User: The target is 2-amino-4-hydroxy-6-hydroxymethyldihydropteridine pyrophosphokinase from Bacteroidota, with this sequence: MEQAVLSLGSNLGDRMAQLRKAISLLPKQPESSFLISSVYQTSPWGFSSNDLFLNCVLAFETTLTAERLLEKCQGIEIILGRQRQDKGYVSRTMDIDILFYGDIIIENEKLIVPHPLIEKRKFVLIPLEEILPQFIHPKLQKSIHQLLEICQDKETVDFYSRAADLF

The starting design is a 73-residue minibinder: DKEAEKIRKFIKETFEKMPDFDPDAPPDENFEAFFKFHFDLDDEDEIYPEDFDDFFEEFDKARKEYIEEKKKQ

In silico complex, binder last:
Amino acid sequence: MEQAVLSLGSNLGDRMAQLRKAISLLPKQPESSFLISSVYQTSPWGFSSNDLFLNCVLAFETTLTAERLLEKCQGIEIILGRQRQDKGYVSRTMDIDILFYGDIIIENEKLIVPHPLIEKRKFVLIPLEEILPQFIHPKLQKSIHQLLEICQDKETVDFYSRAADLF
Amino acid sequence: DKEAEKIRKFIKETFEKMPDFDPDAPPDENFEAFFKFHFDLDDEDEIYPEDFDDFFEEFDKARKEYIEEKKKQ
């Protein structure tokens, strides 16, 4: 068993419902030992204010391989990523990234774990620090708390809602 | 549109992997089987097409395309 750590983001439609649906489809153990952060709102660089992301981080134990987990994450993105709006369809309203898969380093054409640029993105580090502040990044050899302390990302990341509101 | 075609390709590729998949079964039965296969869900899990309306539309199109493609074999 390995601890998978995922970042989830949604920026269109009912963003909380999208996060809720994505979490329900992830391969969690029956007696959930999973951790989930609060939901944070971020302004993606270069986008208007009406494209604000909601982000959270989820950690759970899995018997799936990293590759199989990636396939499930990609399926969720496809299943939830298409929404009809007043002006037609908008693609991809759900982003799921594998941040960590235990302390294993994977670097191939399909998958890079730990996810690159974790240390440069507060919208990842802030929710991640909430649930796993002492976890050691296996490549950078710093805790999540230490990475957040030195992070120079200047985008704002605001608390949006408690994790309990996802259930 | 191009995203719709990518979605239908994903669905058809999943059909190819499914054991005992019957594309001529009722669409909502096929939808439930698809979800249970992809997400490793058991028979007691409930999957409702109305919870995924936009995706179900593309699913049914992909199912029909898959049937036509198999007739060419």

Where does it sit?

Expert: Every structure and binding effect discussed here is computed, not measured. The site is a largely hydrophobic helical patch of the target, including L25, G75, I76, I78, I79 and L80. Around it lie the target's positively charged K21, R68, K72, R82 and R84. The binder meets it with three helices and nearby loops.

User: Is the D40Q variant expected to bind less well than the starting design?

Expert: Yes, weaker binding is expected. The binder's loop residue D40 forms salt bridges with target R68 and K72. Glutamine has no charge to offer them, which may explain the loss, though the variant cannot be placed reliably enough to tell. The starting design remains the current lead.

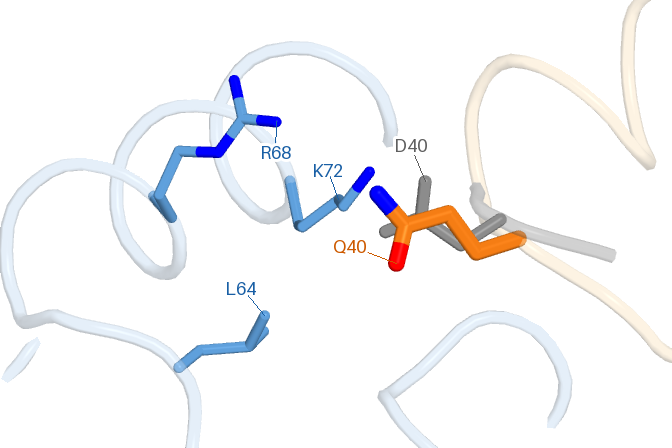
D40Q is shown near target L64, R68 and K72, with the old side chain gray, the new one orange and target residues blue. The close-ups each come from a single predicted structure, whose polar contacts are dashed; the text follows the consensus of the predictions, so the two can differ.

User: Is F39Q predicted to disrupt association with the target?

Expert: Yes, severely. F39, in the binder's second helix, rests against target L25, I76 and I79, while its backbone hydrogen-bonds to K72. No trustworthy arrangement emerges for the variant, but a polar amide is presumably a poor substitute for a ring among these hydrophobic side chains. F39 stays.

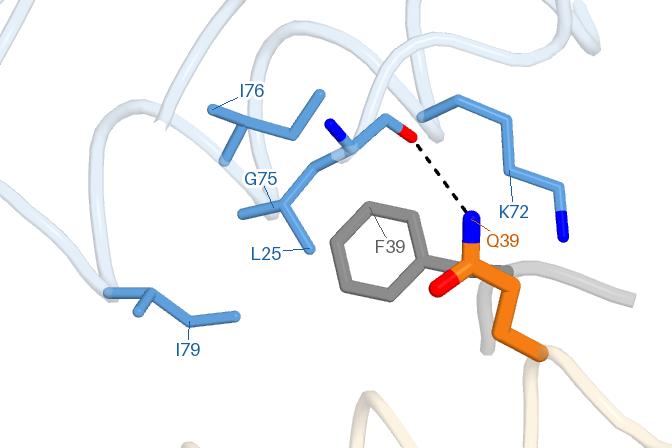
F39Q is shown with target L25, K72, G75, I76 and I79.

User: After H38F, does the modelled binder attach better than before?

Expert: Yes, it is predicted to attach far better. In the second helix, H38 touches target G75 and makes a backbone hydrogen bond to R68. F38 lies against both G75 and K72, and its backbone bonds to K72 instead. Glycine leaves the target helix exposed, and a nonpolar ring probably covers that flat spot well. Elsewhere, binder E3 gains a salt bridge with target R92, which also comes close to the like-charged binder K6. H38F joins the current lead.

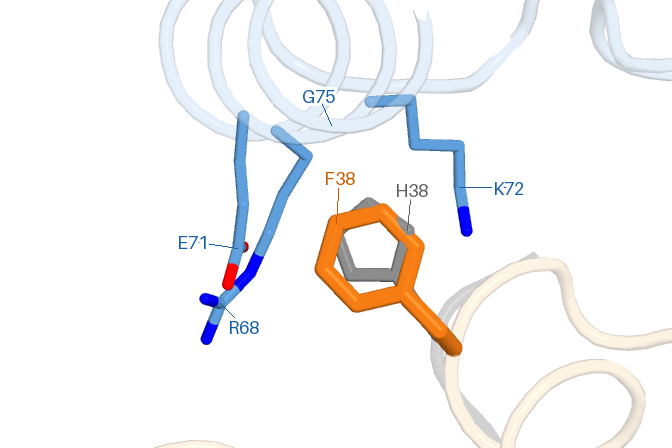
H38F is shown with target R68, E71, K72 and G75.

User: Would D40H+D51E be expected to lose grip on the target?

Expert: Yes, its predicted grip loosens. Both positions are in binder loops. D40's salt bridge with target K72 becomes a hydrogen bond from histidine. E51 keeps D51's backbone hydrogen bond to target K21 and adds packing there, and binder E58 now lies against target R82. Losing the charge at 40 would fit the D40Q result, but the two edits cannot be separated. Neither is kept.

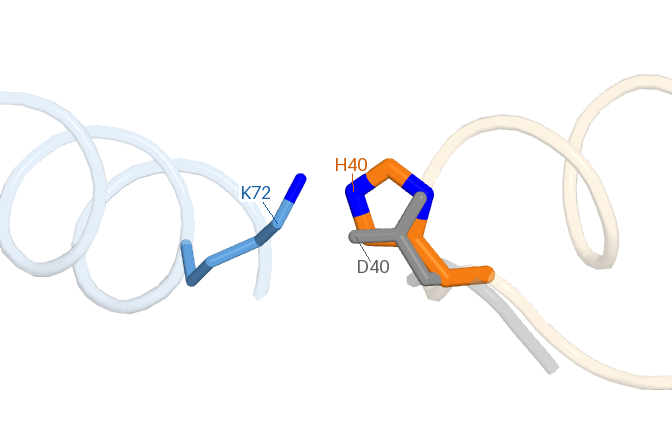
D40H is shown with target K72.

User: Which word fits the predicted binding of D54Q+F55H, stronger or weaker?

Expert: Weaker, by a wide margin. In the binder's third helix, D54 touches target Q83, R84 and Y89 and hydrogen-bonds to the R84 backbone. Q54 retains only the R84 contacts. F55 rests on target I79, while H55 also reaches Y89 and hydrogen-bonds to it and to the I79 backbone.

The whole binder shifts. Its D1 loses a salt bridge with target R82, and its E3 leaves S91 and R92 for R82. The new hydrogen bonds apparently do not compensate, though neither edit alone can be blamed. The current lead stands.

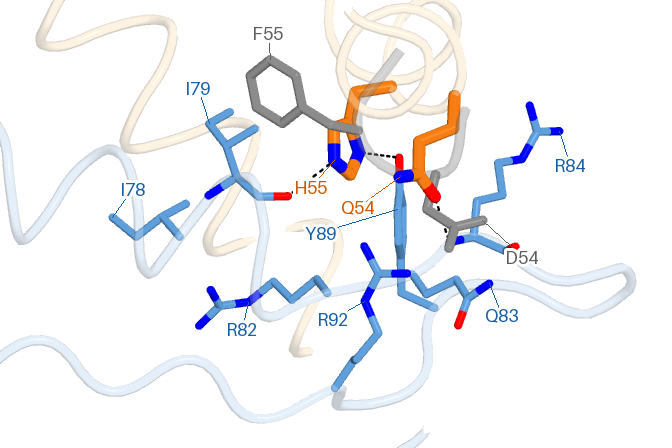
D54Q+F55H is shown with target I78, I79, R82, Q83, R84, Y89 and R92.

User: Is weaker binding predicted for K6Y than for the current lead?

Expert: No, comparable binding is predicted. K6, in the binder's first helix, sits near target R92, another positive charge. Tyrosine removes that pairing and leans on target I78. Both changes sound helpful, yet they bring no clear gain, so K6 stays.

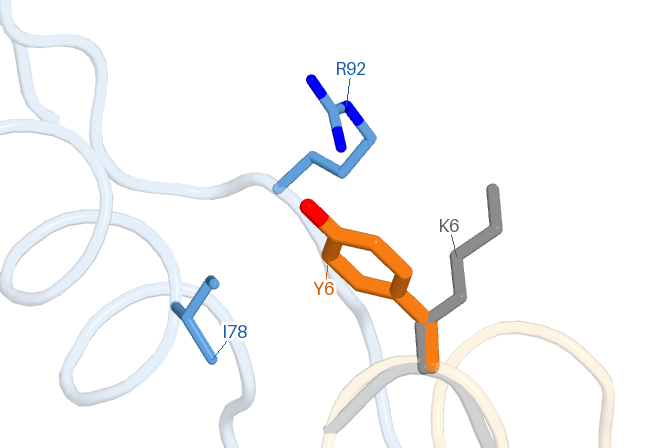
K6Y is shown with target I78 and R92.

User: Does I7Y disrupt the modelled association?

Expert: Yes, predicted association suffers greatly. In the first helix, I7 lies against target I78 and R82, and so does Y7. Binder K6 and F10 even gain packing with target I78 and I79, respectively. The contacts do not explain the loss, though the ring may be too bulky here. The edit is dropped.

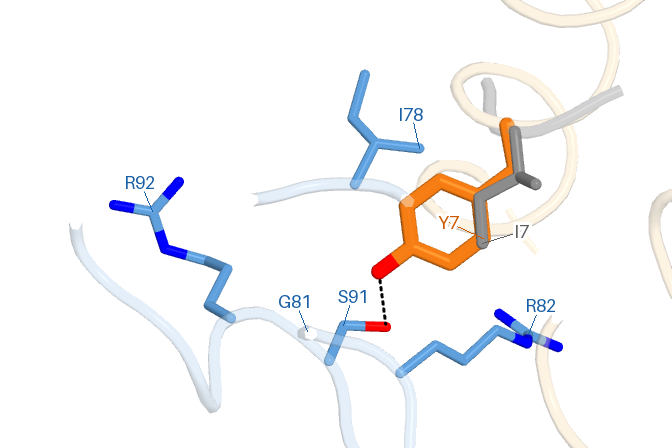
I7Y is shown with target I78, G81, R82, S91 and R92.

User: With E3D+F35M, is attachment predicted to be better than before?

Expert: Yes, it attaches better in the prediction. In the binder's first helix, E3 touches target S91 and forms a salt bridge with R92, whereas the shorter D3 hydrogen-bonds to S91. In the second helix, M35 covers target L25 and I79 as F35 does, with a more flexible hydrophobic chain. Binder F38 loses its backbone bond to target K72. Either edit could be responsible for the gain, and both enter the current lead.

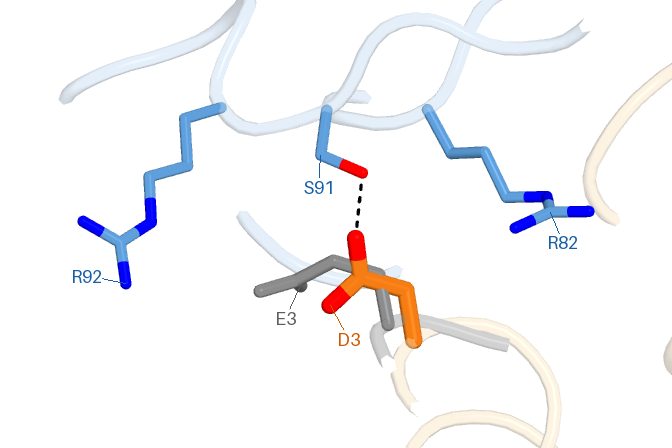
E3D is shown with target R82, S91 and R92.

User: Would D3M loosen the computed grip?

Expert: Yes, a looser grip is predicted. Methionine still touches target S91 but loses aspartate's hydrogen bond to it. This suggests that a polar partner suits the serine, and an acid may also benefit from the target arginines nearby. D3 stays.

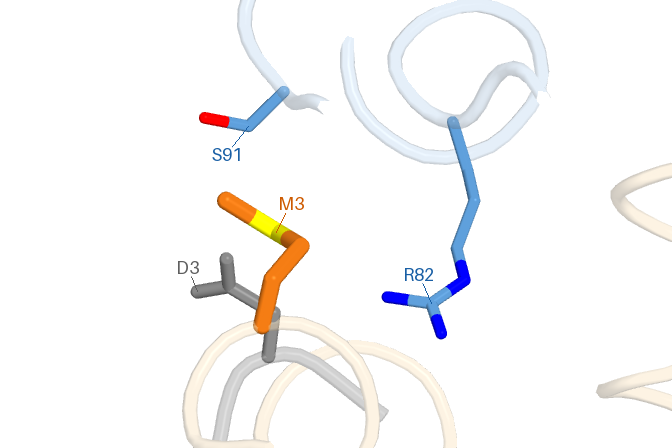
D3M is shown with target R82 and S91.

User: Is predicted binding stronger or weaker with E57D?

Expert: Neither; it comes out about equal. E57, in the binder's third helix, forms a salt bridge with target R84 and a hydrogen bond with Y89. The shorter aspartate keeps both, so the exact reach seems unimportant. The current lead keeps E57.

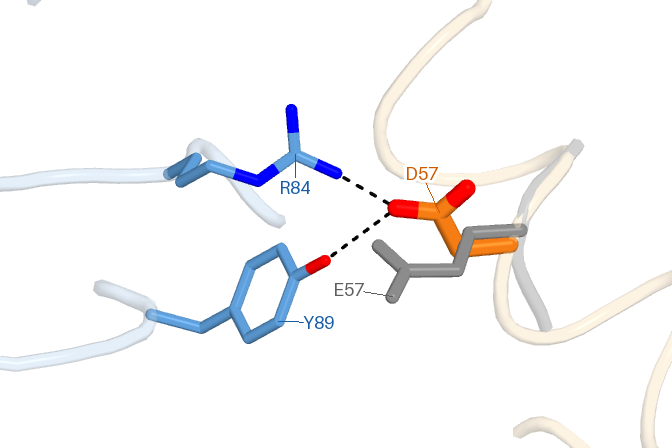
E57D is shown with target R84 and Y89.

User: Would I7Q be expected to bind less well than the current lead?

Expert: No, better binding is expected. Glutamine preserves isoleucine's packing against target I78 and R82 and adds a hydrogen bond to the I78 backbone. Binder K6 also settles against I78. A slender chain with a polar tip plausibly fits this edge of the hydrophobic patch better than either isoleucine or tyrosine. I7Q is carried forward.

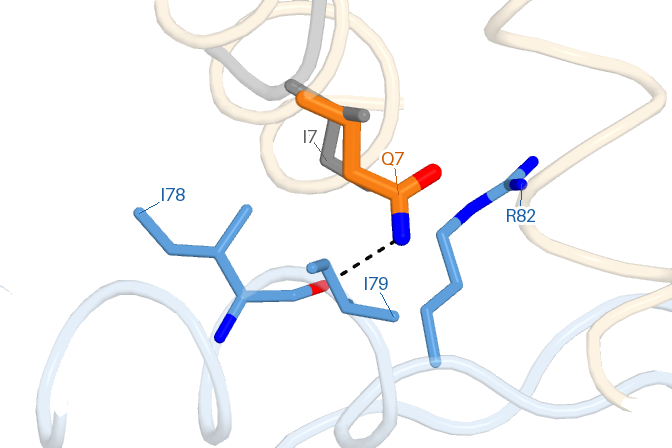
I7Q is shown with target I78, I79 and R82.

User: Is D1Y+F38E predicted to disrupt association?

Expert: Yes, and badly. At the binder's tip, D1 forms a salt bridge with target R82, while Y1 finds no lasting partner. In the current lead, F38 covers target E71 and G75, with a backbone hydrogen bond to R68. E38 has only a backbone bond to K72, and neighboring binder F39 loses its K72 contacts while gaining one with G75. Losing the salt bridge and putting an acid near target E71 could each contribute. Both edits are discarded.

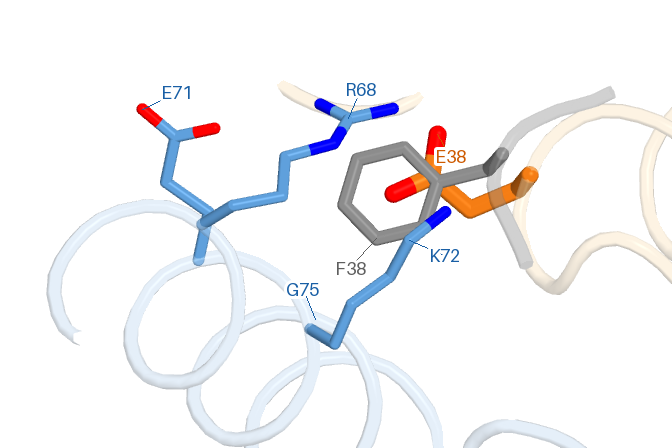
F38E is shown with target R68, E71, K72 and G75.

User: After F10M+L41V, does the modelled binder attach better?

Expert: No, it is predicted to attach far less well. In the first helix, M10 touches target G75, I78 and I79 just as F10 does. At binder loop position 41, neither leucine nor valine holds a steady contact with the target. Binder F38 does lose its packing with target E71, but the contacts hardly account for so large a drop, and either edit could cause it. Neither is kept.

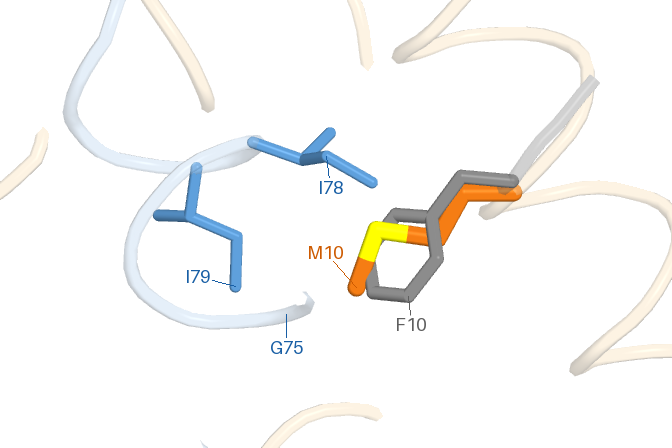
F10M is shown with target G75, I78 and I79.

User: Would A4E+E57K be expected to lose grip?

Expert: No, its predicted grip stays about the same. A4, in the binder's first helix, only grazes target R82, whereas E4 lies against it and forms a salt bridge. Binder Q7 gains a hydrogen bond to R82 too. Meanwhile, K57 gives up E57's bonds to target R84 and Y89 and brings a positive charge near R84. A gain and a loss may cancel, or both may be small. The current lead is unchanged.

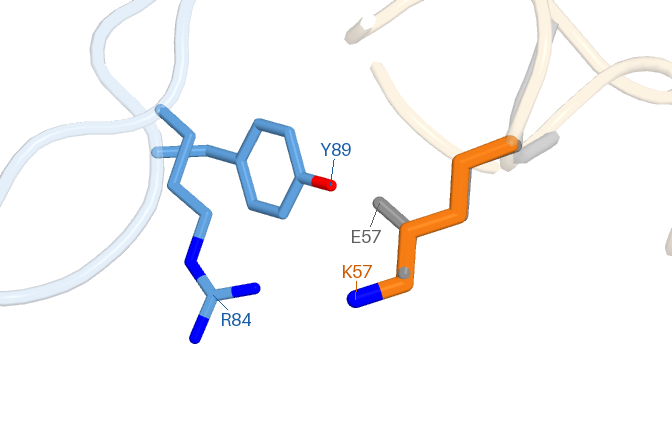
E57K is shown with target R84 and Y89.

User: Stronger or weaker: which describes the predicted binding of F55Y?

Expert: Weaker. Both rings rest on target I79 from the binder's third helix, and binder Q7 gains a hydrogen bond to target R82, so the contacts show no obvious cause. The added hydroxyl may be unwelcome beside a hydrophobic surface, which would also fit the result for the pair containing the polar F55H. F55 stays.

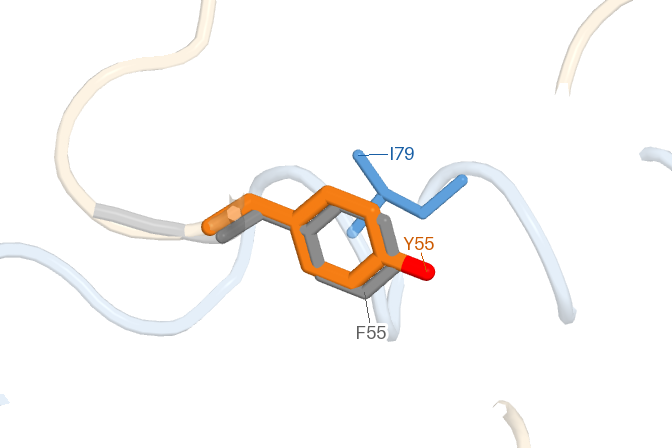
F55Y is shown with target I79.

User: Is the F38M variant predicted to bind less well than the current lead?

Expert: Yes, weaker binding is predicted. Methionine loses the ring's packing against target E71 and G75, and the backbone hydrogen bond moves from R68 to K72. Binder F39 trades its K72 contacts for G75, and binder D40 loses its salt bridge with R68. Taken with the histidine and glutamate variants, this suggests that position 38 needs a side chain that is both flat and nonpolar. F38 stays.

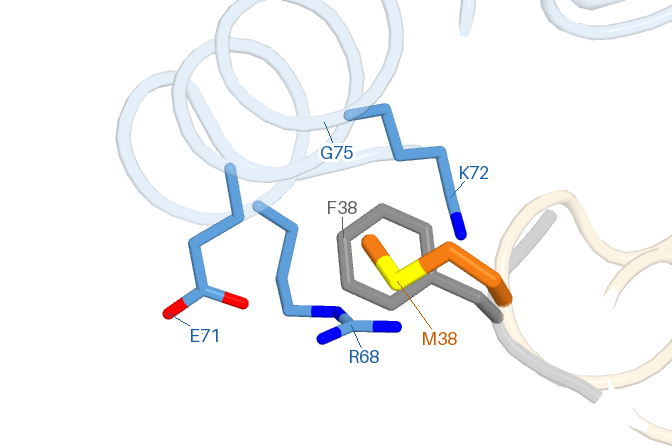
F38M is shown with target R68, E71, K72 and G75.

User: Which design comes out best overall?

Expert: The one carrying E3D+I7Q+F35M+H38F. It is predicted to bind far better than the starting design, and its interface is modelled with confidence. Its sequence is: DKDAEKQRKFIKETFEKMPDFDPDAPPDENFEAFMKFFFDLDDEDEIYPEDFDDFFEEFDKARKEYIEEKKKQ

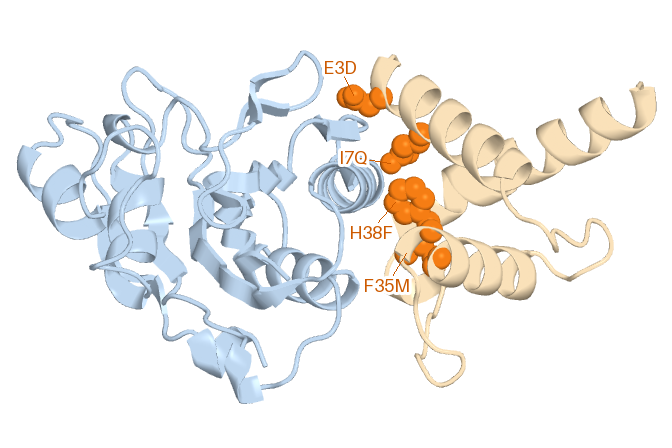
The final complex is shown with the target pale blue, the binder pale orange and the side chains that differ from the start as orange spheres.

User: What does this target want from a binder?

Expert: The predictions favor hydrophobic cover over target L25, G75, I76, I78 and I79, supplied by binder F10, M35, F38, F39, F52 and F55. The evidence for phenylalanine is clearest at 38, 39 and 55, where single edits test it. F10 is tested only in a pair, and F52 not at all.

At the rim, they favor polar partners: binder Q7 for the target's I78 backbone, D3 for S91, and D40 for R68 and K72. Binder D1 and E58 pair with target R82, and D54 and E57 meet R84, though the evidence there is less direct. Position 57 accepts either acid, and position 6 accepts lysine or tyrosine.

The predictions argue against polar replacements for the central rings, tyrosine at 7, methionine at 3 or 38, and removing the charge at 40. Extra contacts alone do not ensure better predicted binding.